A tyrosine sits in a loop of the target, between a lysine and a leucine, with an aromatic ring that can pack against other side chains and a hydroxyl that can hydrogen-bond. It belongs to an X8 domain-containing protein from Lupinus angustifolius, and the binder is a helical miniprotein of 65 residues.

Target sequence: MGSCNSSSWCIAKYLANDTELKNNILYVCDFLDDCKLIQPGGSCFIPDTLINHASVVMNEYYAKKGRNTWNCYFSGSGLITQSDPSYGSCKYA

Starting binder: MEEEIFKLAQKVLRELEKQGKEELLDEAEAAFFKIQQKIQTGEASTKDAKKFLKKFKKILKKLKQ

Predicted starting complex, target first:
């Protein structure tokens, strides 16, 4: 039996700039102490773009912190969605 | 076709933000994010692209009324 209808994910906003995306990656990867998903050979490495990598790790952080709205803020660069952003081999937490 | 997707998405998202359509903006951003990933991984079909374009053209038309 799956979870209730309140499942949600955190991804980077379309308009987030490269500096914001890079900072989000650095912050979350330091906090998690493990970002192998977005490194070469990881299931979420491809496509090799900042917005993809940032979105994956931002959602890891969001899920680990309890999926509260403030856990997806990231200085205004985060977007909470009810649509599963997973693709191919990359499954969002 | 990919260029058309990006141009249309940019126009629609900017207009949604300008008009303060937060709920629809969130939905549109998520849809754009997913089609971008499909294109970049080679998983996007012609049907996926056409469906996206049709949806976003309809949204843009509503926003310009």

All structures and binding outcomes here are computed, not measured. Each trial makes substitutions in the baseline, the best binder so far. At first this is the starting design, which has no reliably modelled position on the target.

The Q10M/E29R/F32Q variant is predicted to lose affinity. Position 10 lies in the binder's first helix, the others in its second. Neither version docks convincingly, so contacts cannot explain the loss.

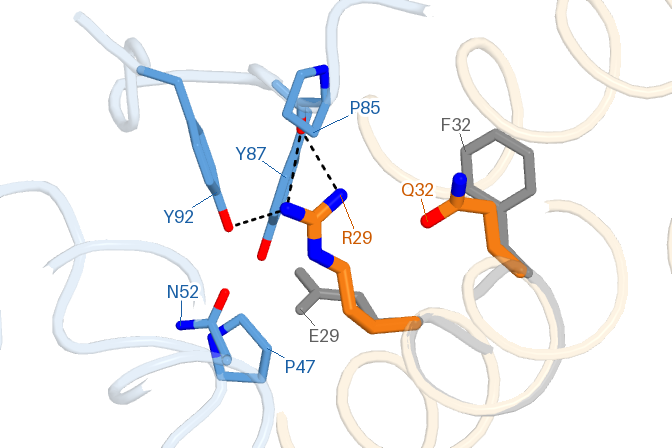
E29R and F32Q near target P47, N52 and Y87, with the old binder laid onto the new pose, old side chains gray, new ones orange and target residues blue. These views use one predicted model apiece and draw its polar contacts as dashes; the discussion ignores those that don't recur across predictions.

Predicted affinity drops after F33L. An aromatic ring in the second helix gives way to a smaller, branched side chain, again with no trustworthy pose to interpret.

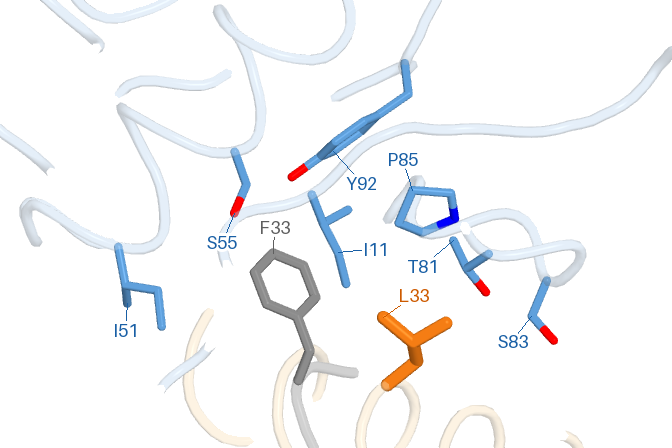
F33L with target I11, I51, S55 and P85.

The F32S change leaves expected affinity about the same. The model now places the binder, with the small serine against the target's loop tyrosine, Y14, but the substitution is not kept.

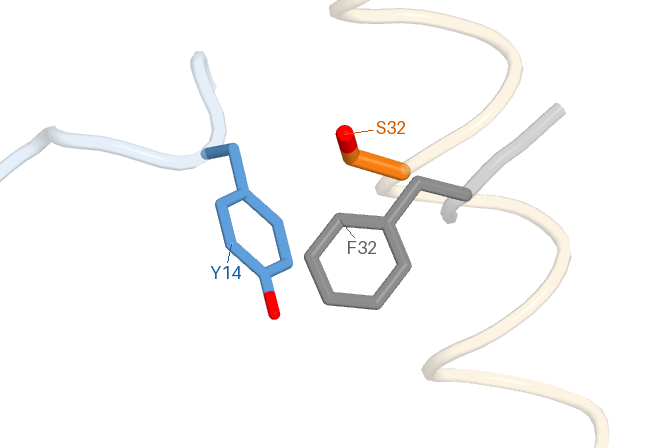
F32S with target Y14.

Q37T seems inconsequential for predicted binding in this baseline. The shorter threonine, also in the second helix, rests against target Y87, though there is no dependable earlier pose for comparison.

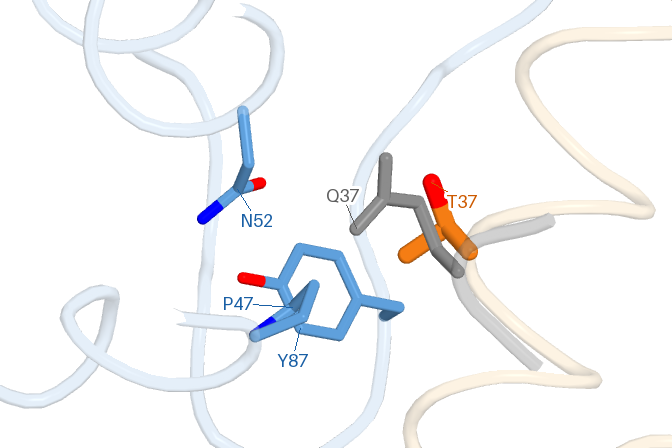
Q37T with target P47, N52 and Y87.

The Q10E variant roughly keeps its computed affinity. The glutamate adds a negative charge but only grazes target Y14, perhaps too lightly to matter.

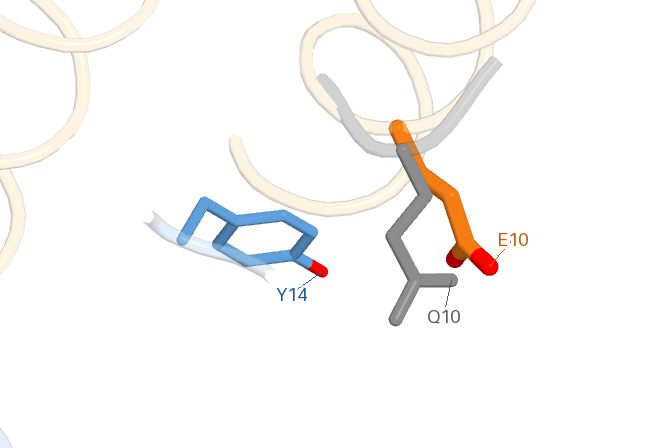
Q10E with target Y14.

After A30L/Q40W/E43Y, predicted affinity is essentially unchanged. Larger, more hydrophobic side chains in the second helix and the following loop still leave the binder's placement uncertain.

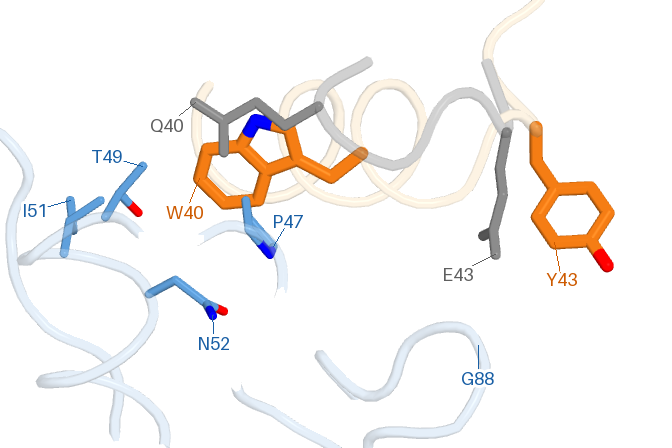
Q40W and E43Y with target P47, T49, I51 and N52.

The E17A change does not appreciably alter modelled affinity. It removes a charge from the first helix, and the alanine makes no lasting contact with the target.

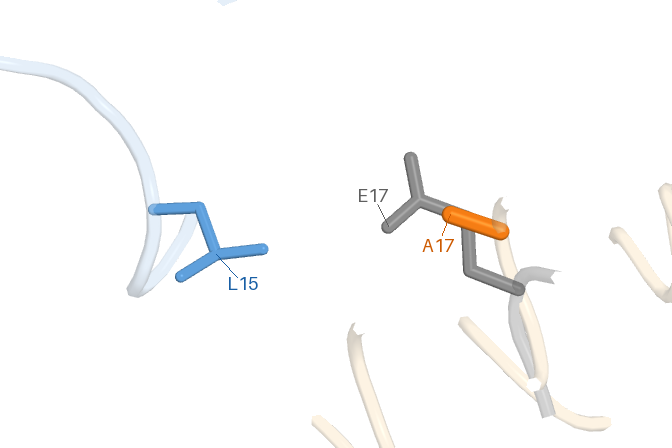
E17A with target L15.

A30I appears favorable to predicted binding. The previously unplaced binder settles with I30 against L79 and T81, on a target strand. Isoleucine probably covers nonpolar surface that alanine cannot reach. Leucine brought no gain here, but it came with other substitutions, so the comparison is loose. A30I enters the baseline.

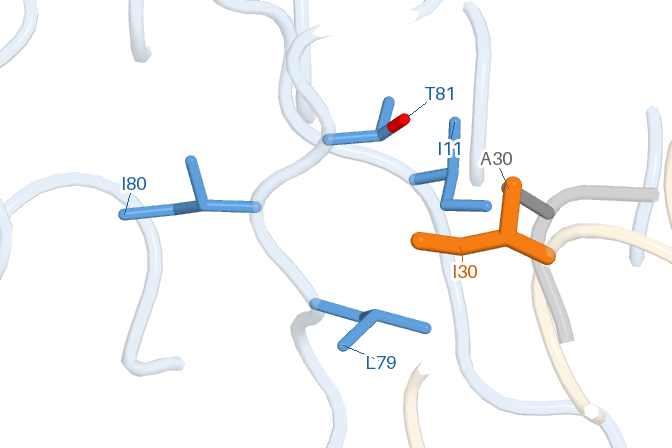
A30I with target I11, L79, I80 and T81.

The E29R variant loses a great deal of predicted affinity. Binder E29 lies against target K13, Y14 and L79 and hydrogen-bonds to the Y14 backbone; with arginine, the model can no longer place the binder reliably. A carboxylate can accept a bond from a backbone NH, which arginine's side chain cannot, and a positive charge may also sit poorly beside K13.

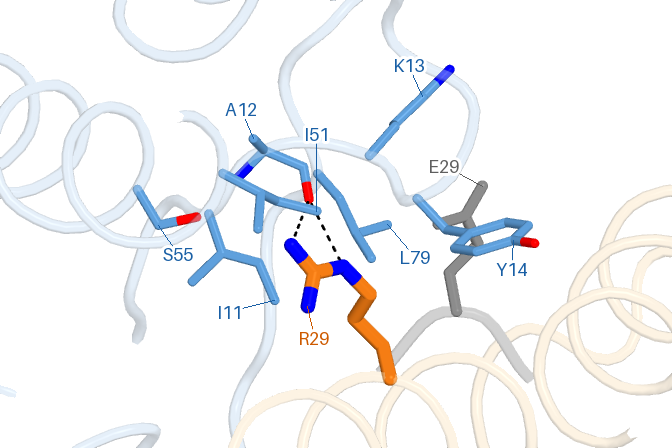
E29R with target K13, Y14 and L79.

Computed affinity is sharply reduced after F33L in this baseline. Binder F33 packs against target I11 and S55, whereas leucine leaves no convincing pose. Both side chains are hydrophobic, so the ring's size and flat shape are probably what count.

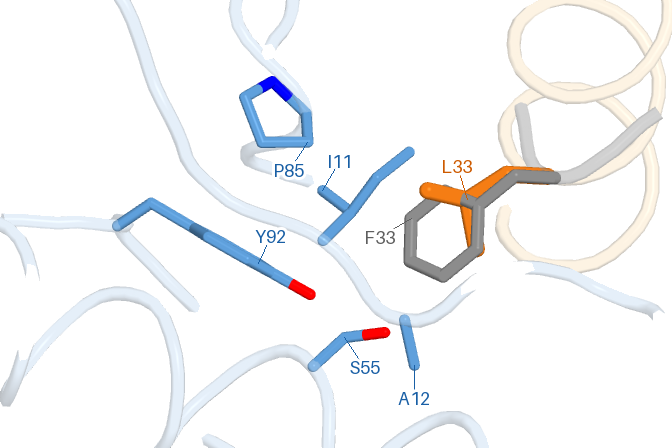
F33L with target I11, S55 and P85.

The Q37T change now increases predicted affinity. Glutamine hydrogen-bonds to target N52 and touches Y87. Threonine gives up the bond but stays against Y87, and binder F33 gains contact with target I51. The compact side chain may let the helix seat more closely. This substitution was neutral before A30I, so its value seems to depend on an already anchored binder. It joins the baseline.

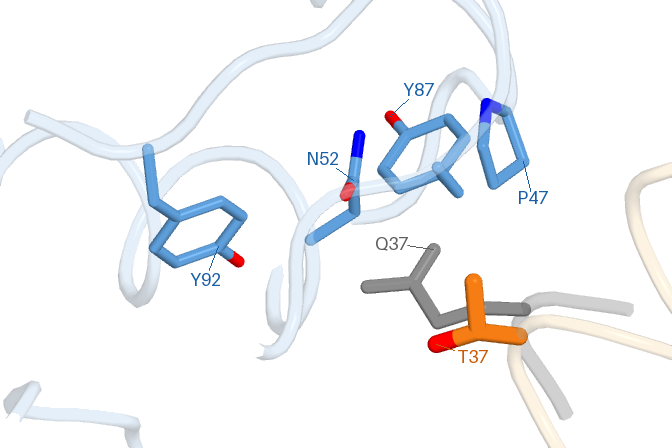
Q37T with target P47, N52 and Y87.

Q10D/F33L/K64E looks strongly unfavorable to predicted binding. Binder D10 adds a hydrogen bond to target Y14, and position 64, in the third helix, has no stable contact either way. L33 keeps target I11 and reaches P85 but loses I51 and S55. Elsewhere, binder I30 leaves target L79, while binder L13 and E29 lose target L15. F33L is the likeliest cause, given its effect alone.

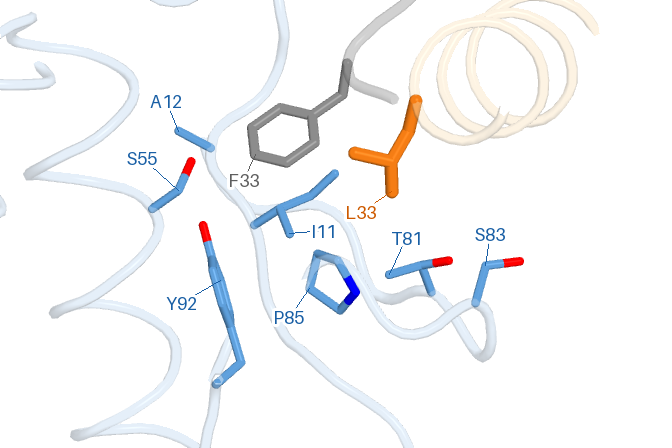
F33L with target I11, S55 and P85.

The Q10D/E29Q/K64E variant holds about the same expected affinity and is set aside. Q29 preserves glutamate's packing and its bond to the target's Y14 backbone, though not the bond to L15, so a negative charge here seems dispensable. D10 again bonds to Y14, binder F33 trades target I51 for P85, and binder L13 loses target L15. Since Q10D and K64E are tolerated here, suspicion of F33L in the previous trial grows.

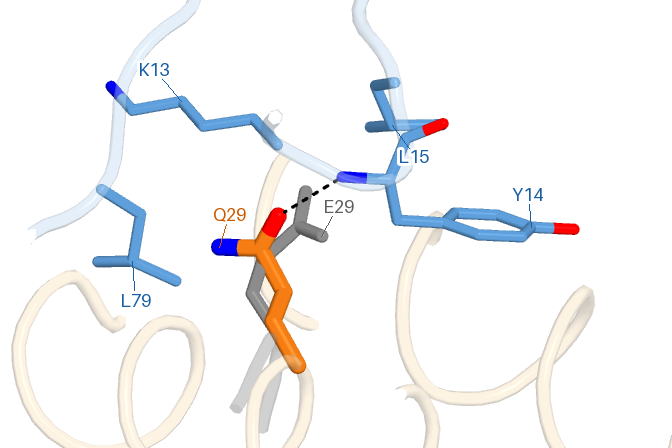
E29Q with target K13, Y14 and L15.

Predicted affinity is greatly improved after Q10D/E17D/Q36M. Binder D10 adds a hydrogen bond to the packing that glutamine makes with target Y14, and D17 touches target L15 as glutamate does. Where Q36 only brushes Y14 and I51, the flexible, nonpolar M36 packs against I51. Binder L25 also reaches L15. Better coverage of these hydrophobic residues is a plausible explanation, but no substitution can take sole credit, and Q10D has appeared before without a net gain. All three pass into the baseline.

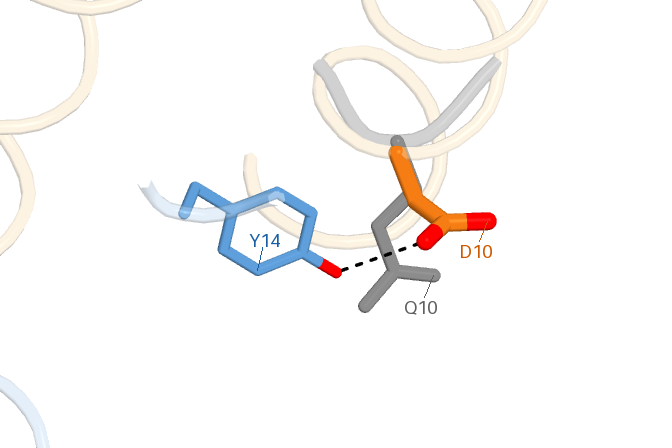
Q10D with target Y14.

The D26S/F33M/K34M change decreases modelled affinity substantially. In the second helix, S26 nearly loses the contact aspartate makes with target L79, and M33 keeps I11 and I51 but loses S55. M34 lies against S83 and P85 but cannot make lysine's hydrogen bonds to S83 and the D84 backbone. Binder L25, E29 and M36 also lose packing. Removing the ring at 33 again accompanies a loss, although the blame may be shared.

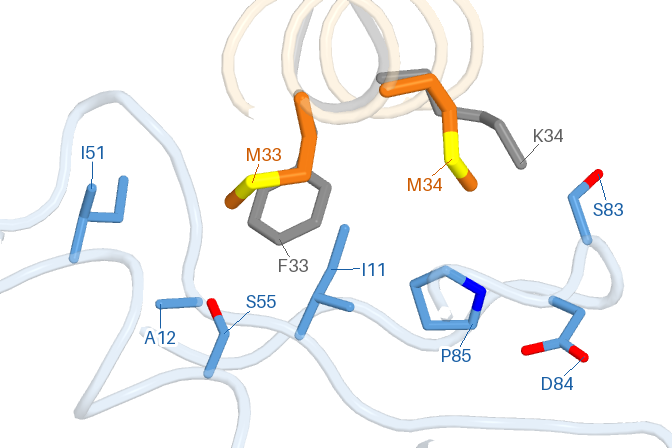
F33M and K34M with target I11, I51, S55, S83 and D84.

T41S appears highly unfavorable to predicted binding, though it removes only a methyl group late in the second helix. Serine still touches target Y87. Binder F33 gains target P85 and Y92, and binder E43 bonds to the G88 backbone, but binder L13, L25 and E29 all lose contact with target L15. The local contacts do not explain so large a drop; the methyl may help set the angle of the whole helix.

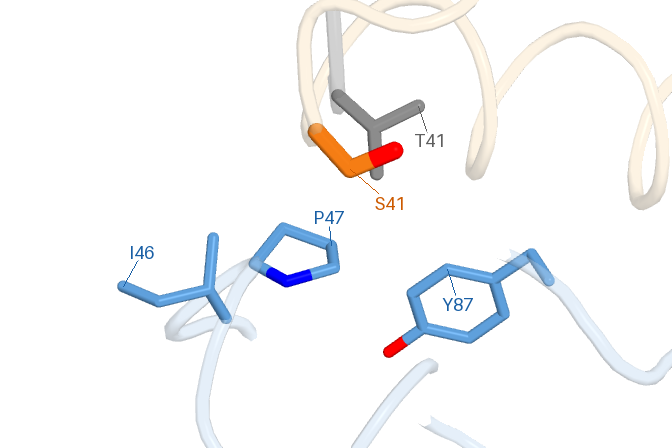
T41S with target I46, P47 and Y87.

The D26H/E29D/K34L variant is predicted to keep roughly its affinity and is not adopted. H26 stays on target L79 and adds a hydrogen bond to the I80 backbone. The shorter D29 keeps its bond to Y14 but not to L15, while L34 exchanges lysine's hydrogen bonds for packing on P85. Binder L13 and L25 lose target L15, and F33 loses I51. Gains may offset losses, but evidently neither the lysine nor every L15 contact is indispensable.

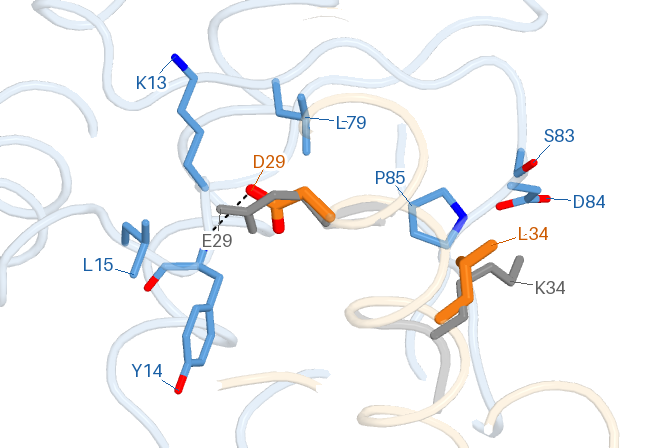
E29D and K34L with target K13, Y14, L15 and P85.

The best design overall carries Q10D/E17D/A30I/Q36M/Q37T. It has a confidently modelled interface and is predicted to bind far better than the start.

Final binder: MEEEIFKLADKVLRELDKQGKEELLDEAEIAFFKIMTKIQTGEASTKDAKKFLKKFKKILKKLKQ

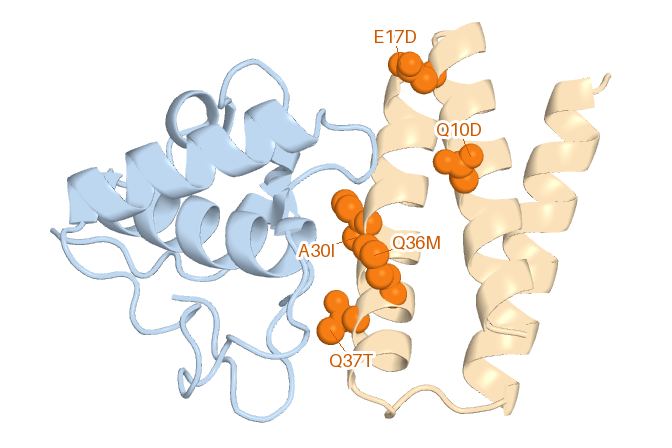
The final complex, with the target pale blue, the binder pale orange and side chains that differ from the start as orange spheres.

For this target, the predictions favor a helix with a hydrophobic centre: isoleucine at binder position 30 against target L79 and T81, and phenylalanine at 33 against I11, I51 and S55. Methionine at 36 also covers I51, though it was tested only in combination. Threonines at 37 and 41 suit target Y87.

At the target's Y14 loop, the predictions favor a hydrogen-bond acceptor at binder position 29, with glutamate retained and glutamine or aspartate tolerated in combination. Binder D10 bonds to Y14, F32 packs against it, and L13, R14, D17 and L25 surround target L15. Positions 26 and 34 seem more adaptable. The substitutions to avoid, on these predictions, are arginine at 29, loss of the aromatic ring at 33, and serine in place of threonine at 41.